# Minibinder mutants against a Cequinquevirus phage protein

The target is a phage protein from Cequinquevirus.

Target sequence: MMNYKRMWLSLKKIIDEEKDVLSEDLKKASTSLLVDQLEAQYDEADYIAGEMKALEVREILLQEKEKCEAKNESH

Starting binder: MRRRRRRRRGGYSPAQREAIVARFERILERLLRRGQPEVAVLLIPLLAEIDPETARRYARRARRLEERAA

All structures are computed rather than measured, and each effect on binding reflects how a prediction rates the interface.

## 1. A15L, E38D, I50F

Binder A15 (helix 1) grazes target Q37, while E38 and I50 (helix 2) contact target M2/M7 and E44, respectively. For this mutant, predicted binding is higher, and it becomes the baseline. L15 also brushes target L33, D38 keeps only M7, and F50 stays against E44. Elsewhere, binder L42 gains target L11, while binder I27 and V39 lose I14 and M7. Added nonpolar surface may help, but no mutation is isolated.

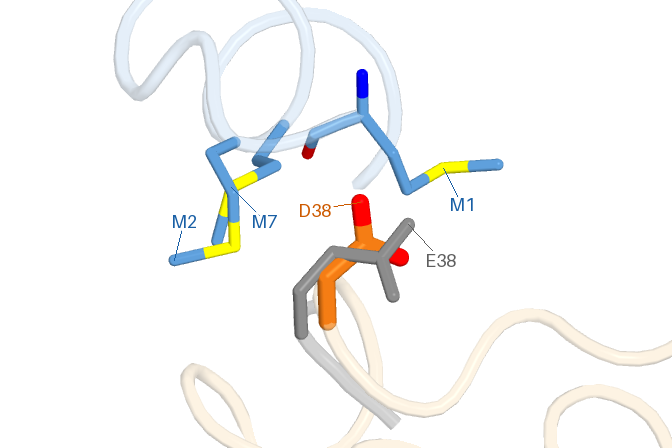
E38D near target M1, M2 and M7, with the old side chain gray, the new one orange and target residues blue. Throughout, dashed lines are the polar contacts of just the one model drawn; the text goes by what most predictions agree on, which may be fewer bonds.

## 2. A19Q, I20S

In binder helix 1, A19 sits against target Q37 and Q41, hydrogen-bonding to Q41 through the backbone, and I20 covers A40, Q41 and E44. Modelling indicates that the pair greatly hurts binding, so the baseline stands. No reliable pose emerges. Glutamine may crowd a tight site, and serine offers little nonpolar surface.

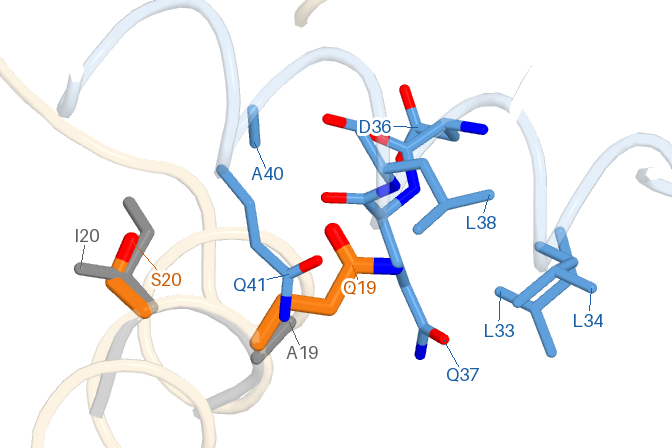
A19Q and I20S laid onto the baseline pose, near target Q37, A40 and Q41.

## 3. R8N, R30Y, V39F

Binder R8 (loop) and R30 (helix 1) form salt bridges with target D43 and E18, and binder V39 contacts target S10 and L11. Once these mutations are introduced, the design is predicted to bind far more weakly, and it is dropped. Its placement is uncertain. Lost positive charge or bulk at 39 could be responsible.

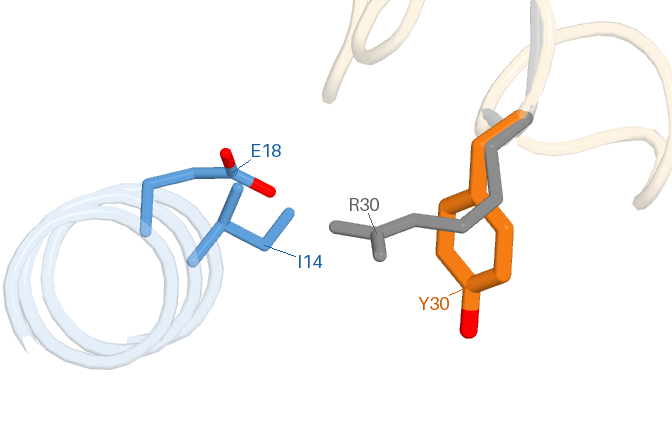
R30Y laid onto the baseline pose, near target I14 and E18.

## 4. I27M, D38E, A62V

Binder I27 touches target E18, D38 touches target M7, and A62 (helix 3) has no stable contact. The combined change is predicted to be about neutral, leaving the baseline in place. M27 additionally reaches target I14 and I15, E38 retains M7, V62 stays uninvolved, and binder R23 gains contact with E18. The extra contacts bring no evident net benefit.

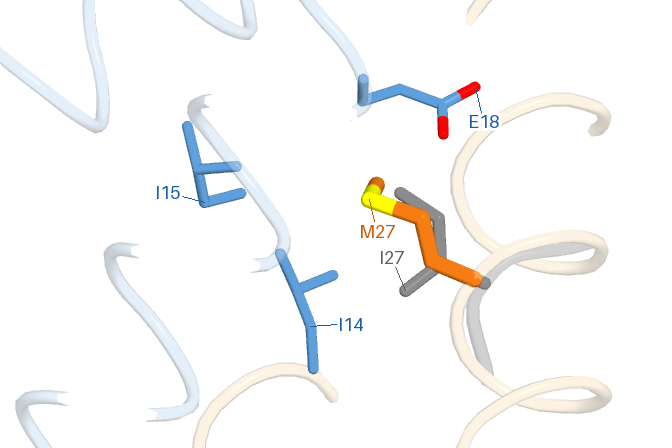
I27M beside target I14, I15 and E18.

## 5. R9E, L15I, A19E

Binder loop residue R9 forms a salt bridge with target E44 and rests against Y47. Binder L15 skims target L33 and Q37, and A19 adjoins Q37 and Q41. Predicted affinity falls far below the baseline, which is retained. The model cannot place this mutant confidently, plausibly because the acidic target surface repels the new glutamates.

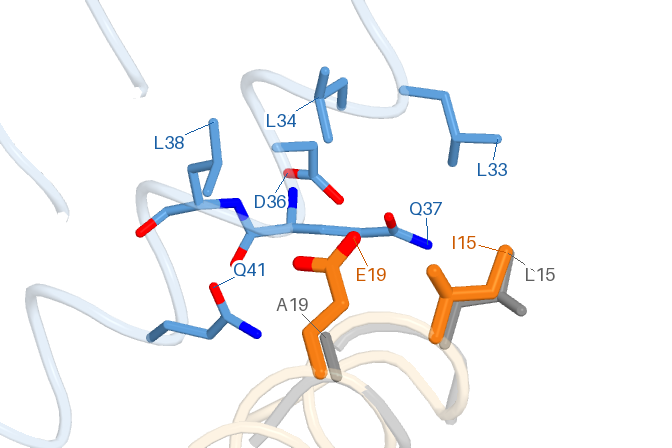
A19E and L15I laid onto the baseline pose, near target L33, Q37 and Q41.

## 6. Y12E, A19E, L43K

Binder Y12 (loop) contacts target A40 and hydrogen-bonds to the side chain and backbone of E44. Binder A19 faces target Q37 and Q41, and L43 meets target L11. For this mutant, computed binding is much lower, and it is set aside. No dependable pose results. Charges at these closely packed sites are probably costly, especially an acid beside target E44.

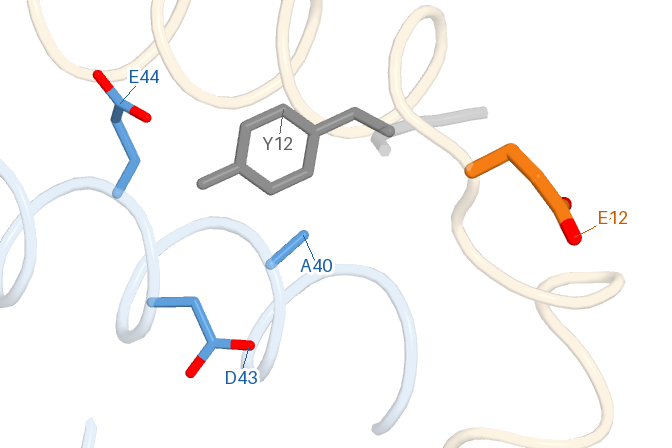
Y12E laid onto the baseline pose, near target A40, D43 and E44.

## 7. R9F, I27F, L46M

Binder R9 engages target E44 and Y47, I27 touches E18, and L46 (helix 2) touches I48. Evaluation predicts a large loss of binding, so the baseline is unchanged. F9 holds no stable contact, F27 adds target I14, and M46 keeps I48. The missing R9 salt bridge is a likely contributor.

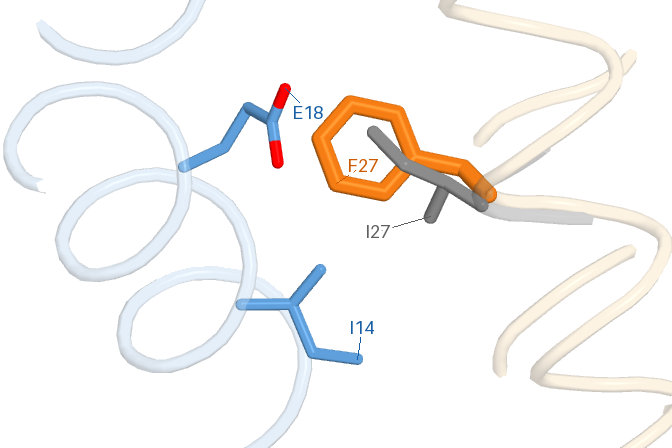
I27F beside target I14 and E18.

## 8. I27V, D38N

Binder I27 and D38 lie against target E18 and M7, respectively. With both mutations introduced, the binder is predicted to be neither tighter nor weaker, and the baseline stays. Both contacts persist, suggesting that position 27 can be smaller and position 38 needs no charge.

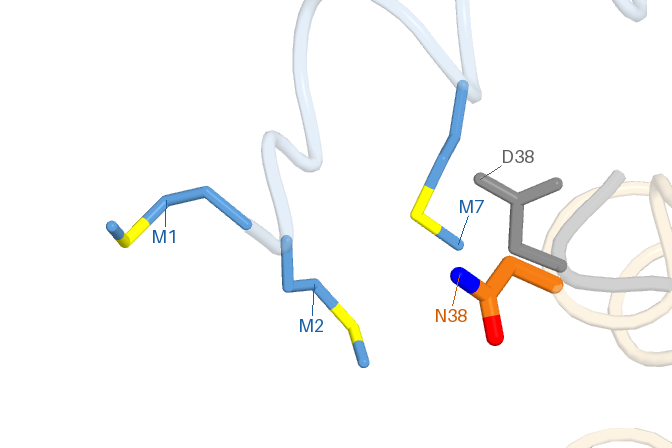
D38N near target M1, M2 and M7.

## 9. R8E, I27L, D38T

Binder R8 pairs with target D43, while I27 and D38 touch target E18 and M7. This change is expected to hurt binding and is not kept. E8 has no lasting contact, L27 retains E18, and T38 shifts to M2. Charge reversal near target D43 may explain the decline.

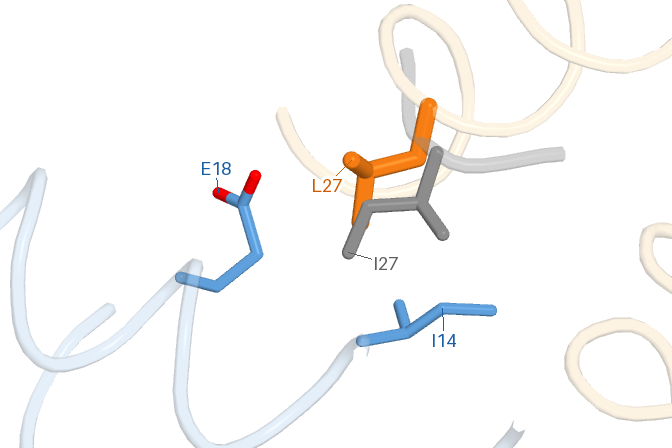
I27L beside target I14 and E18.

## 10. R9G, F24H, D38Y

Binder R9 contacts target E44 and Y47, F24 (helix 1) covers E44 and I48, and D38 meets M7. Modelled affinity decreases relative to the baseline, which stands. G9 disengages, H24 only grazes its partners, and Y38 adds target M2. Binder Y12 loses its hydrogen bond to the E44 backbone, while binder Q16 gains one to the D36 backbone and I27 reaches I14. Weaker contact around target E44 probably outweighs the gains.

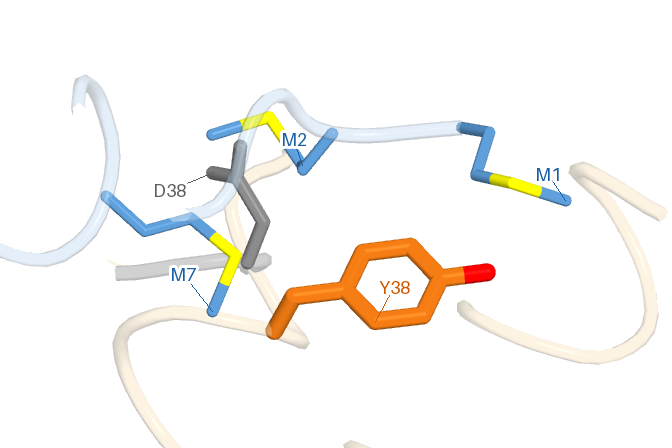
D38Y near target M1, M2 and M7.

## 11. Y12F, I20E

Binder Y12 hydrogen-bonds to target E44 and touches A40, and I20 lies against both, as well as Q41. For this pair, predicted binding is far lower, and neither mutation is kept. The pose is unresolved. Phenylalanine lacks the hydrogen-bonding hydroxyl, and glutamate would put like charge beside target E44, so either could contribute.

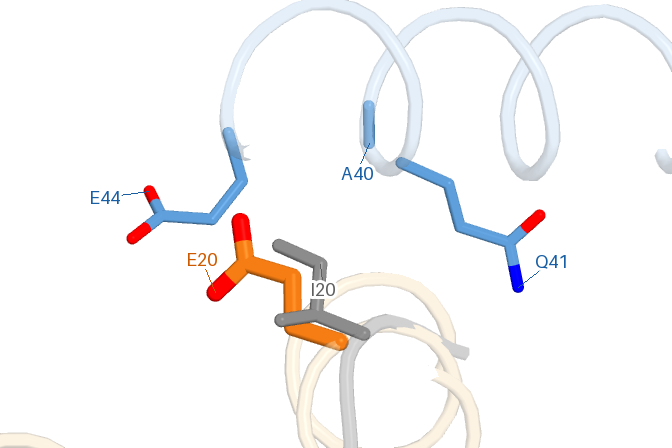
I20E laid onto the baseline pose, near target A40, Q41 and E44.

## 12. Q16V, L42M, F50S

Binder Q16 (helix 1) hydrogen-bonds to target D36 and touches A40, L42 contacts M7 and L11, and F50 contacts E44. In the model, these mutations severely hurt binding, so the baseline remains. No convincing pose is found. Valine cannot make the side-chain hydrogen bond and serine removes a large ring, both plausible costs.

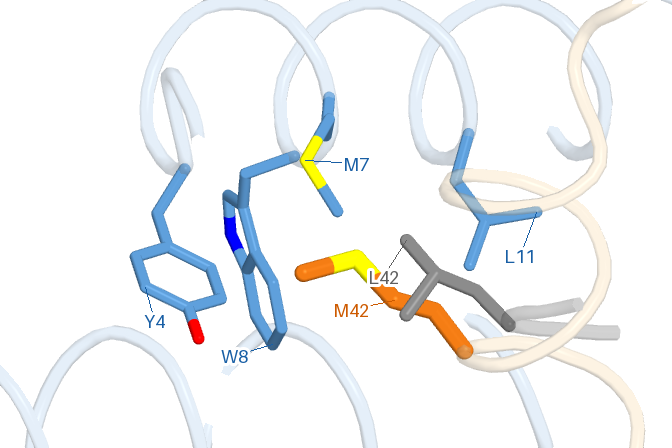
L42M laid onto the baseline pose, near target Y4, M7, W8 and L11.

## 13. L15A, R30N, D38Y

Binder L15 brushes target L33 and Q37, R30 pairs with E18, and D38 touches M7. Once mutated, the design becomes a weaker predicted binder and is discarded. A15 grazes only Q37, N30 disengages, and Y38 spans M2 and M7. Binder I27 and V39 regain target I14 and M7. The lost salt bridge, the smaller residue at 15 or the tyrosine could each matter.

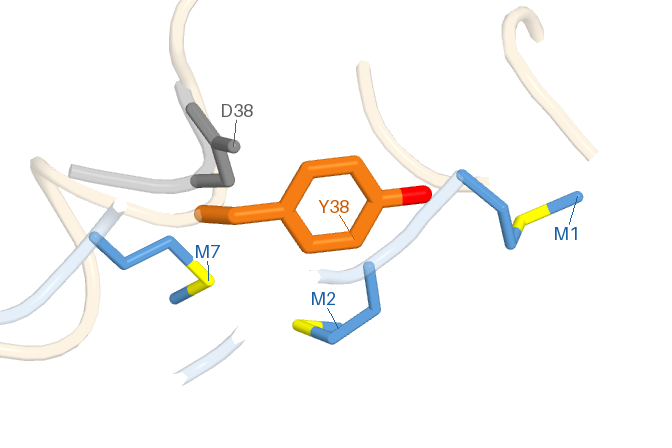
D38Y beside target M1, M2 and M7.

## 14. E25S, L46Y

Binder E25 (helix 1) has no stable target contact, and L46 touches target I48. The change is predicted to help binding, making this mutant the baseline. S25 remains uninvolved, whereas Y46 spreads across target Y47, I48 and E51. Binder R23, F24 and V39 gain target E18, A45 and M7, respectively, although the R30 salt bridge disappears. The broader aromatic contact is the likelier cause, but removing an acid may also help.

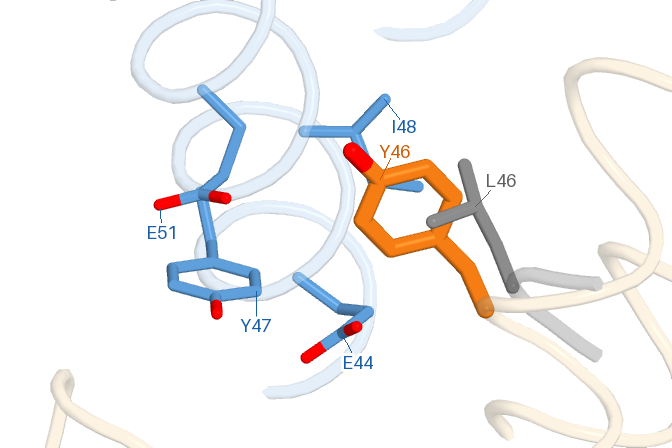
L46Y near target E44, Y47, I48 and E51.

## 15. A19L, I27L, D38V

Binder A19 adjoins target Q37 and Q41, I27 touches E18, and D38 now contacts both M2 and M7. Computed affinity drops sharply relative to the baseline, which is kept. L19 loses target Q41, including the backbone hydrogen bond, while L27 adds I14 and V38 keeps both methionines. Every mutant enlarging position 19 fares much worse, suggesting limited room, though each carries other mutations.

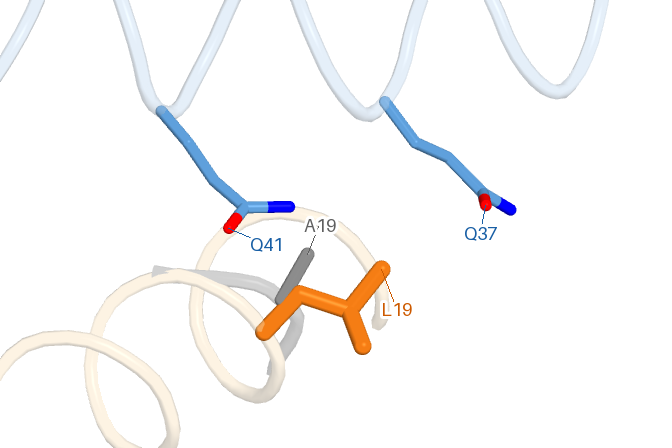
A19L beside target Q37 and Q41.

## 16. L31M, D38L, Y58F

Binder L31 (helix 1) contacts target I14, D38 contacts M2 and M7, and Y58 (helix 3) has no stable contact. For this mutant, predicted binding is higher, and all three mutations are adopted. M31 keeps I14, L38 touches only M7, and F58 stays uninvolved, while binder R30 recovers its salt bridge with target E18. Leucine may suit the neighbouring methionine, but the contacts do not single out a cause.

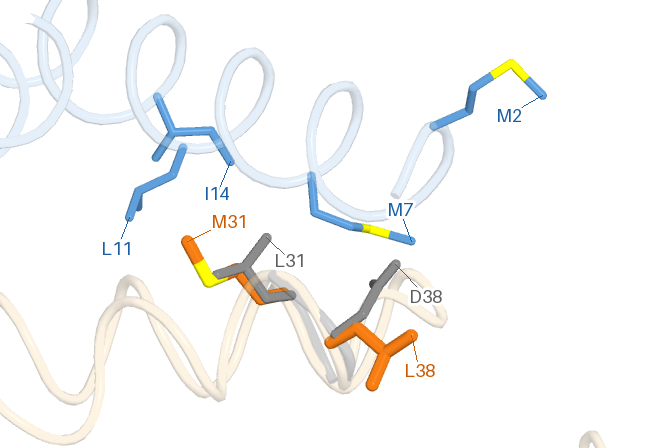
D38L and L31M near target M2, M7, L11 and I14.

## What the predictions favor

Mutant 16 is the best design, with a confidently modelled interface and far stronger predicted binding than the start. Its net mutations are A15L, E25S, L31M, E38L, L46Y, I50F and Y58F.

Final binder: MRRRRRRRRGGYSPLQREAIVARFSRILERMLRRGQPLVAVLLIPYLAEFDPETARRFARRARRLEERAA

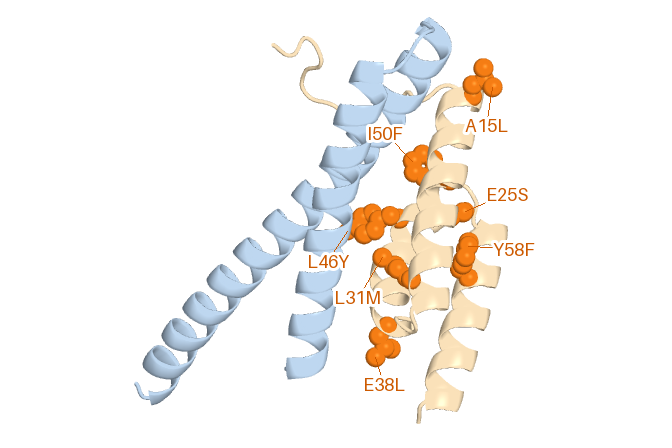
The final complex, with the target pale blue, the binder pale orange and side chains differing from the start as orange spheres.

The predictions favor positive charges and hydrogen-bond donors facing the target's acids: binder R9 and Y12 at E44, Q16 at D36, and R23 at E18 and D25. R23 is never varied, and the nearby R30 salt bridge appears less essential.

They also favor a small residue at binder position 19, with nonpolar or aromatic side chains at 20, 24, 46 and 50 along the target helix from A40 to E51. Aliphatic side chains at binder 31, 39, 42 and 43 cover target M7, W8, L11 and I14. Positions 27 and 38 tolerate some variation.

Because mutations are always combined, individual effects remain inferences. The changes to avoid appear to be enlarging binder position 19, removing the loop arginines at 8 and 9, adding acids opposite target D43 and E44, and putting polar or charged residues in the nonpolar core of the interface.